# Shaping an antibody against KhpA

The starting design is an antibody Fv that sits against helices, a loop and a strand of KhpA, an RNA-binding protein from Eubacteriales. All structures and binding effects here come from computation, not experiment.

Target: MKELVEVIARSLVDNPSEVSVNELQGEQSIILELKVAPEDMGKVIGKQGRIAKAIRTVVKAAAIKDDKKVVVEIIDVKS

Starting design: VH: QVQLQQSGPRLVRPSQTLSLTCAISGDSISKADHFWSWIRQSPSRGLEWLGRTNVYYGGRDDYAVSVKSRITVNPDTSRNQFTLQLNSVTPEDTALYYCARAGGPDPAIANTLAYWGQGTLVTVSS VL: QSALTQPASVSGSPGQSITISCTGTSSDIGGYDDVSWYQQHPDKAPKVLLYEVNERPSGVSSRFSGSKSGNTASLTISGLQAEDQADYHCSSSAGDDEEVFGGGTKLTVL

Structure prediction before any mutation:
């Protein structure tokens, strides 16, 4: 799951070397924290959040195959 | 528990600016994938989406065409709130105004207004 | 004036099923699955019932279901109950365009 989010995000952004995903264990789910360069935040969110929604939809479909609940969070890396 | 609390005047004179505030608790205005909207409701036009704001995304289609020339929606990160300003109001702007949140980590609600404020009835009259 | 057309009113008896339609165009409902339904009781803010045509948030009864065919989305309420008496609104974001709502439907439970 983590690698899937990384590959997708790197294809969308101008600074692929700044893309990282941190995997955390939640109570009943896996949390994937996606970070990108500040200037690339709009590219992974998209208008009306449509890109972020698409990323989450793909991850949710893959997580069903593994019988897991996965949540993707897009993290503001405050400077 | 996410809660949206509205404030602002209930009477505005024609040609003035309508200003409303939506204070957020249980959530943060700075969340990258949360979109904060204003919607109004009147008997003649029903529900009307007016516009939205997001701290990281800004674009030319953040406002409804019908009000685009008169509206500004701004986040206020220091107070964890966002505002509506609607300039040059007329009696046709009389409505019940709501703030609401769309988006989040659950893809199921990314484009869905899942949290609403209590509503503010604004009358535009001389 | 709404971009989406709903019947002004619908009625049904307890235990029955009713369907509320929401008709748009190929540019919104016909072309995209960004369709939501909201329930609004008197003097209350709208509450989301369905999104993405037929997805239910946590806490929404399975009596509420949705479908779409061509340019028309439908909300079906099965096992009608007195508390279902409310206004119902459909919406579409038409891909990345502005959000538009239907005119609303008043459901009366007889």
């Amino acid at each position: 799951m983590k690698e899937l989010v990384e590959v997708i995000a790197r294809s969308l952004v101008d600074n692929p070397s700044e893309v990282s995903v941190n995997e955390l264990q939640g109570e009943q789910s896996i949390i994937l924290e996606l970070k990108v360069a500040p200037e690339d935040m709009g590219k992974v969110i998209g208008k009306q959040g449509r890109i972020a929604k698409a990323i989450r939809t793909v991850v949710k479909a893959a997580a069903i195959k593994d019988d897991k609940k996965v949540v993707v969070e897009i993290i503001d890396v405050k400077s | 528990q996410v809660q949206l609390q509205q404030s602002g005047p209930r009477l505005v004179r024609p040609s003035q600016t309508l200003s409303l505030t939506c204070a957020i608790s249980g959530d943060s205005i700075s969340k990258a994938d949360h979109f904060w909207s204003w919607i109004r409701q009147s008997p003649s036009r029903g529900l009307e989406w007016l516009g939205r704001t997001n701290v990281y995304y800004g674009g030319r289609d953040d406002y409804a065409v019908s009000v685009k020339s008169r509206i500004t929606v701004n986040p206020d990160t220091s107070r964890n709130q966002f505002t509506l300003q609607l300039n040059s109001v007329t009696p046709e702007d009389t409505a019940l105004y709501y703030c609401a949140r769309a988006g989040g980590p659950d893809p199921a609600i990314a484009n869905t207004l899942a949290y609403w404020g209590q509503g503010t009835l604004v009358t535009v009259s001389s | 004036q709404s971009a989406l057309t709903q019947p002004a009113s619908v009625s049904g008896s307890p235990g029955q099923s009713i369907t509320i339609s929401c008709t748009g165009t190929s540019s919104d409902i016909g072309g995209y699955d960004d369709v939501s339904w909201y329930q609004q009781h008197p003097d209350k803010a709208p509450k989301v019932l369905l999104y993405e045509v037929n997805e239910r948030p946590s806490g929404v009864s399975s009596r509420f279901s949705g479908s779409k065919s061509g340019n028309t989305a439908s909300l079906t309420i099965s096992g009608l109950q007195a508390e279902d008496q409310a206004d119902y609104h459909c919406s579409s974001s038409a891909g990345d365009d502005e959000e538009v709502f239907g005119g609303g439907t008043k459901l009366t439970v007889l």

H: and L: mark the antibody's heavy and light chains, and target residues have no prefix. Numbering is sequential along each chain.

Acidic side chains meet a basic surface: H:Asp33 pairs with Arg56, H:Asp61 with Lys47, L:Asp34 with Arg50 and L:Glu52 with Lys53. H:Ala32 and H:Phe35 rest against Ile45, and H:Tyr56 against Met41. Each step modifies the parent, the best design so far.

## Step 1

Q: What happens on swapping H:Ile109 to Arg in CDR-H3?

A: Predicted stability is about the same, so the parent stays. Neither side chain holds on to the target, which may explain why the added charge matters little.

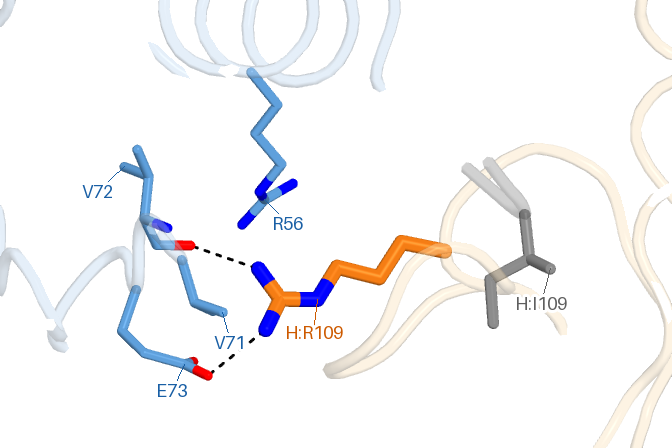
H:Ile109 to Arg, with the old side chain gray, the new one orange, and target residues Arg56, Val71 and Glu73 blue. Here and below, any dashes link polar atoms that lie close in one sampled model; only those that persist from model to model count as bonds in the text.

## Step 2

Q: How about H:Pro105 to Tyr, in the same loop?

A: This too is predicted to be neutral, and is not kept. Tyrosine preserves the contact with Val71, though the backbone hydrogen bond to Arg56 disappears.

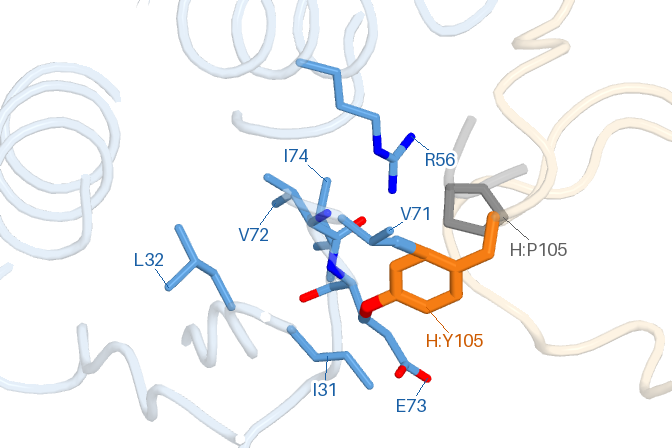
H:Pro105 to Tyr, with target residues including Arg56, Val71 and Glu73.

## Step 3

Q: What comes of combining H:Asp33 to Tyr, L:Asp34 to Ala, L:Ser93 to Arg and L:Asp96 to Pro?

A: The set is predicted to destabilize the complex and is dropped. It removes three acids that meet Arg56, Arg50 and Lys47, and adds a positive charge, probably a poor match for this basic surface. The variant cannot be placed reliably, so its contacts are unknown.

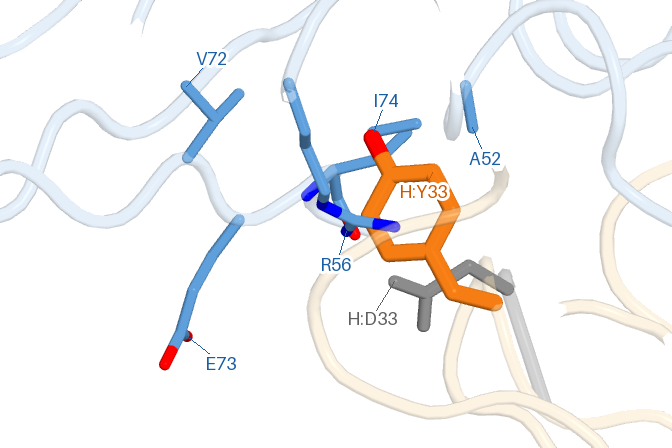
H:Asp33 to Tyr, laid onto the parent's pose, with Ala52, Arg56 and Glu73.

## Step 4

Q: In CDR-H2, what does H:Tyr57 to Pro do?

A: It is predicted to stabilize the complex, and the variant becomes the parent. Tyrosine lies against Gly46 and Lys47, whereas proline has no lasting contact. Nearby, H:Tyr56 gains Gly42 and loses its hydrogen bond to Asp76, while L:Ser93 forms one to Arg50. The benefit may come from how the surrounding interface settles.

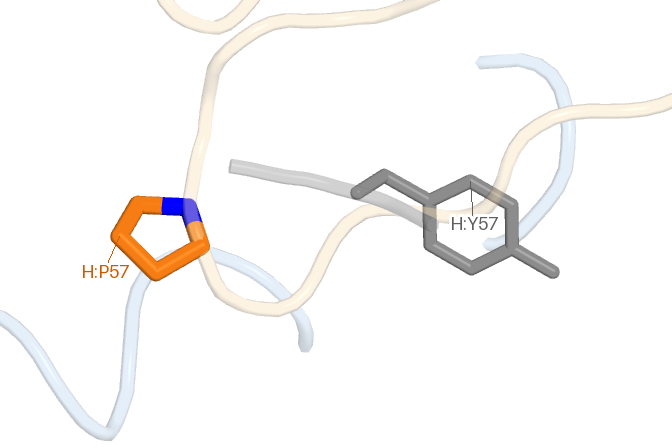
H:Tyr57 to Pro, with the old binder laid onto the new pose.

## Step 5

Q: How do H:His34 to Arg, H:Arg60 to Lys, H:Ala108 to Ser and L:Asn54 to Ser fare together?

A: They are predicted to stabilize the complex, and all carry forward. In CDR-H1, H:Arg34 makes a salt bridge to Glu73 that histidine lacks. H:Lys60 avoids the former arginine's close approach to the positive Lys47. Neither new serine engages the target steadily. Better charge matching is plausible, but this step cannot assign credit to one swap.

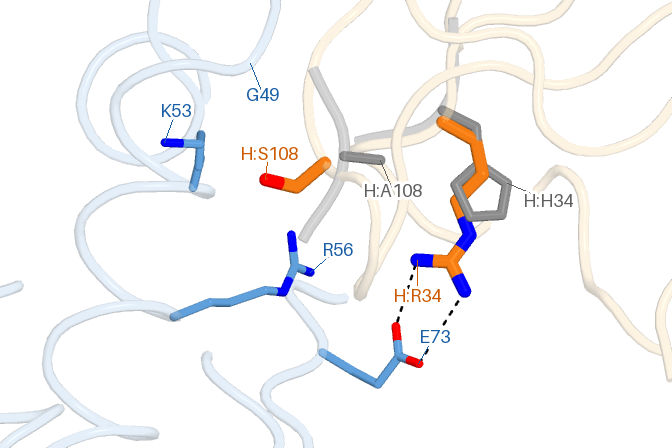
H:Ala108 to Ser and H:His34 to Arg, with Gly49, Lys53, Arg56 and Glu73.

## Step 6

Q: What does H:Pro105 to Tyr do on this parent?

A: Now it is predicted to destabilize the complex, so proline stays. Proline here touches both Val71 and Glu73, and tyrosine keeps only Val71. Having that extra contact to lose may be why a previously neutral swap becomes costly.

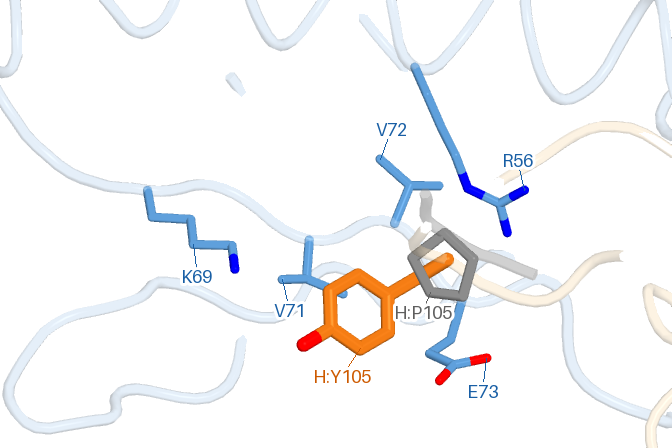
H:Pro105 to Tyr, with Arg56, Val71 and Glu73.

## Step 7

Q: In CDR-L3, what follows from L:Ser93 to His?

A: The prediction hardly moves, and the parent is retained. Both residues hydrogen-bond to Gln48. The ring also leans against that residue, apparently to little effect.

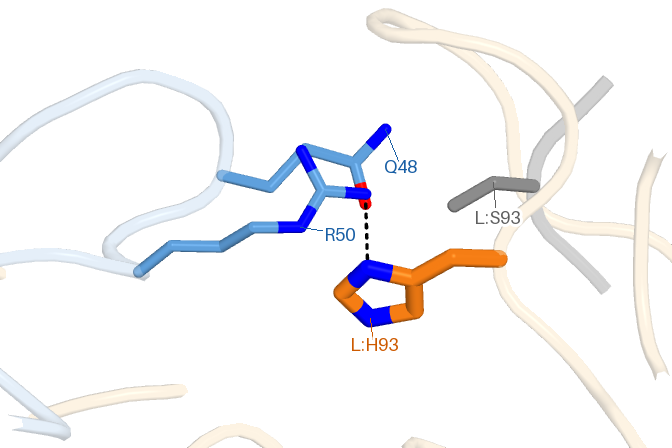
L:Ser93 to His, with Gln48 and Arg50.

## Step 8

Q: How does the complex respond to H:Ala32 to Ile in CDR-H1?

A: The swap is predicted to destabilize it greatly and is discarded. Alanine just grazes Met41, Ile45 and Ile74, while isoleucine presses against these and Asp76. Although the patch is largely hydrophobic, it may lack room for a branched side chain. More contact need not mean a better fit.

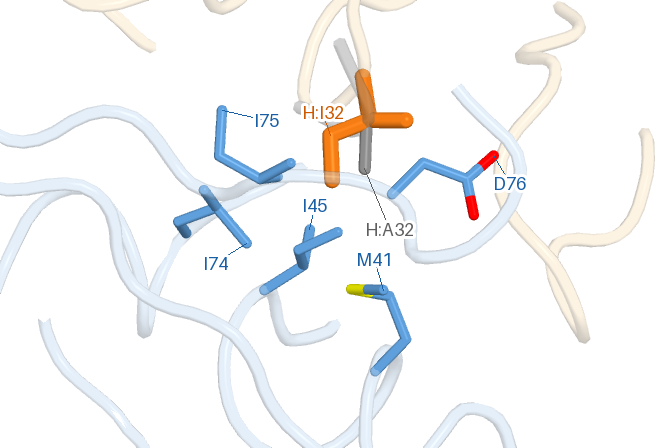
H:Ala32 to Ile, with Met41, Ile45, Ile74 and Asp76.

## Step 9

Q: What about H:Pro57 to Tyr, restoring the starting residue?

A: Reverting is predicted to destabilize the complex, so proline remains. Tyrosine trades proline's contact with Pro38 for Gly42, Gly46 and Lys47, while H:Tyr56 loses Gly42. As step 4 suggests, a large ring here may compete with its neighbour.

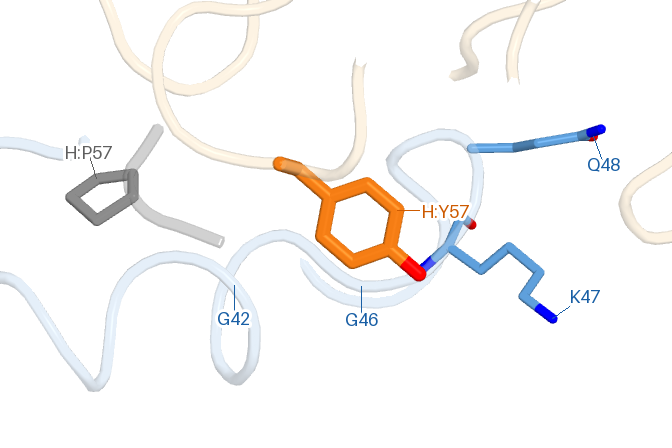
H:Pro57 to Tyr, with Gly42, Gly46 and Lys47, and the old binder laid onto the new pose.

## Step 10

Q: What is the joint effect of H:Ala32 to Tyr, H:Ile109 to Thr, L:Gly95 to Ser and L:Asp96 to Trp?

A: A large destabilization is predicted, and none is kept. H:Tyr32 reaches Met41 and hydrogen-bonds to Asp76, but again puts bulk in alanine's place. L:Trp96 only skims Lys47 and Gln48, giving up aspartate's salt bridge to Lys47. Either change could contribute.

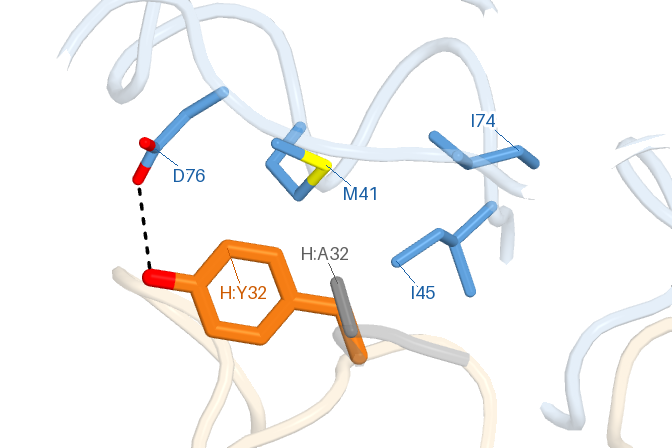
H:Ala32 to Tyr, with Met41, Ile45, Ile74 and Asp76.

## Step 11

Q: What does H:Arg34 to Asn do alone?

A: It is predicted to destabilize the complex, so arginine stays. The shorter, neutral asparagine loses the salt bridge to Glu73 and finds no replacement. This single swap supports a role for that charge pair.

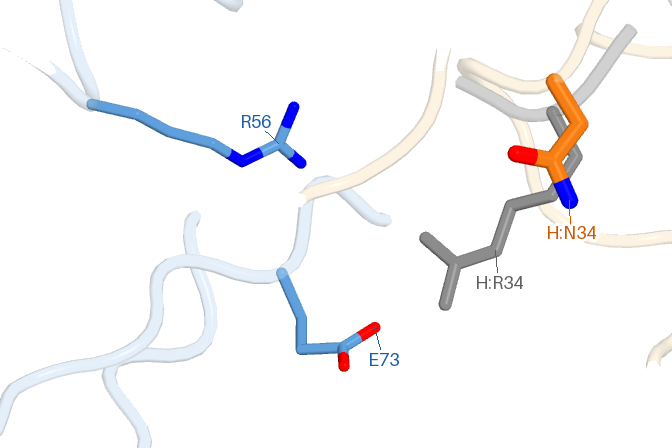
H:Arg34 to Asn, with Arg56 and Glu73.

## Step 12

Q: Where do H:Pro57 to Tyr, H:Ile109 to His, L:Tyr32 to His and L:Glu99 to Leu lead?

A: Together they are predicted to destabilize the complex, and the parent stands. H:Tyr57 and H:His109 make only glancing contacts, and the swapped light-chain positions lose their faint touches on Arg50 and Gln48. The salt bridge from L:Asp34 to Arg50 and the hydrogen bond from L:Ser93 to Gln48 also go. Step 9 makes H:Tyr57 a likely contributor.

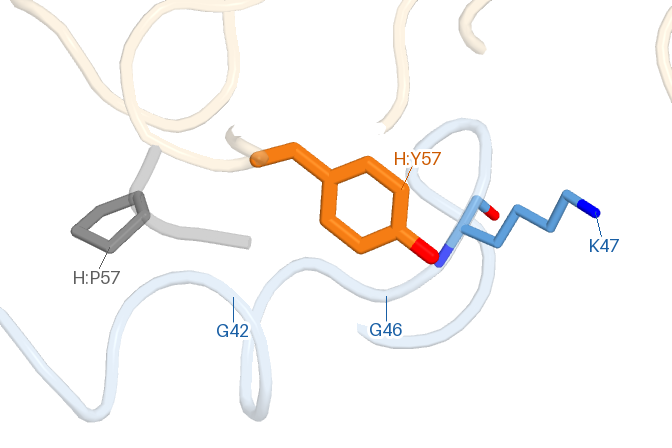
H:Pro57 to Tyr, with Gly42, Gly46 and Lys47, and the old binder overlaid on the new pose.

## Step 13

Q: How does H:Tyr56 to Trp fare in CDR-H2?

A: Tryptophan is predicted to stabilize the complex and joins the parent. Both rings lie against Met41, Gly42 and Ile45, so new partners do not explain the gain. The broader ring may cover this nonpolar stretch of helix more fully.

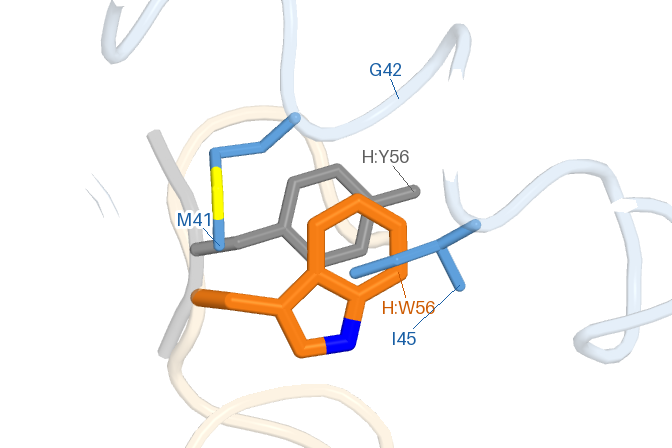
H:Tyr56 to Trp, with Met41, Gly42 and Ile45.

## Step 14

Q: What results from H:Arg34 to His, H:Pro57 to Tyr, L:Ser54 to Asn and L:Gly95 to Ser?

A: This group is predicted to destabilize the complex sharply and is set aside. The pose shifts, the Glu73 salt bridge and Pro38 contact vanish, and L:Asp96 no longer nestles against Lys47. The heavy-chain losses echo steps 9 and 11, though the light-chain swaps, which lack direct contacts, may also matter.

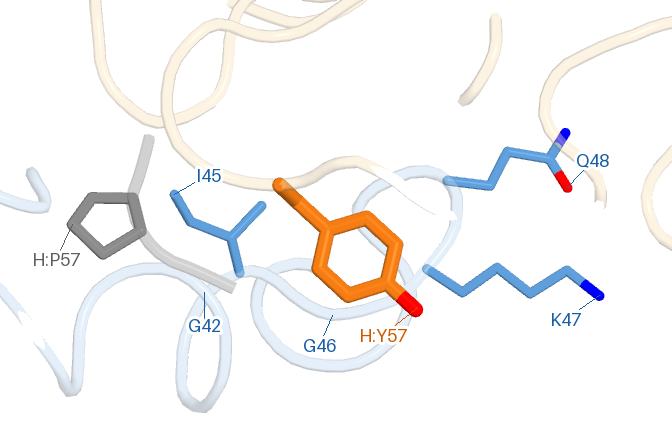
H:Pro57 to Tyr, with Gly42, Ile45, Gly46 and Lys47, and the old binder laid onto the new pose.

## Step 15

Q: In CDR-H3, what comes of H:Pro107 to Tyr?

A: The swap is predicted to stabilize the complex and is kept. Neither residue has a persistent target contact, but H:Ile109 now rests against Arg50, while L:Ser93 loses its hydrogen bond there. Replacing the rigid proline may let the loop settle differently.

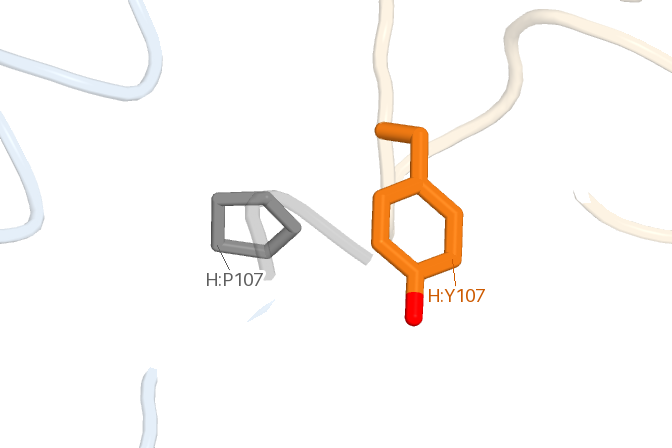
H:Pro107 to Tyr, with the old binder laid onto the new pose.

## The resulting design

Step 15 gives the best design, predicted to form a far more stable complex than the start. It carries H:Arg34, H:Trp56, H:Pro57, H:Lys60, H:Tyr107, H:Ser108 and L:Ser54.

Final design: VH: QVQLQQSGPRLVRPSQTLSLTCAISGDSISKADRFWSWIRQSPSRGLEWLGRTNVWPGGKDDYAVSVKSRITVNPDTSRNQFTLQLNSVTPEDTALYYCARAGGPDYSIANTLAYWGQGTLVTVSS VL: QSALTQPASVSGSPGQSITISCTGTSSDIGGYDDVSWYQQHPDKAPKVLLYEVSERPSGVSSRFSGSKSGNTASLTISGLQAEDQADYHCSSSAGDDEEVFGGGTKLTVL

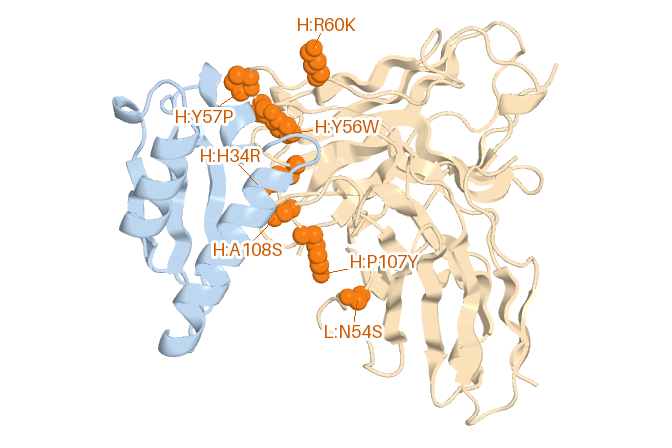
The final complex, with the target pale blue, the binder pale orange, and side chains that differ from the start as orange spheres.

## What KhpA wants from a binder

The predictions favor matched charges: acids at H:33, L:34, L:52 and L:96 facing Arg56, Arg50, Lys53 and Lys47, respectively, and arginine at H:34 reaching Glu73. They also favor a broad aromatic ring at H:56 over Met41 and Ile45, proline at H:57 beside Pro38, and proline at H:105 against Val71 and Glu73.

In the final model, Gln48 lies against H:Phe35 and hydrogen-bonds with L:Ser93 and the backbones of H:Ala110, L:Gly95 and L:Asp96. H:Ser108 and H:Ile109 rest against Lys53, and tyrosine at H:107 seems to help indirectly.

The predictions argue against enlarging H:Ala32, returning tyrosine to H:57 or giving up H:Arg34. Removing the interface acids also looks unfavorable, although that evidence comes only from combined swaps.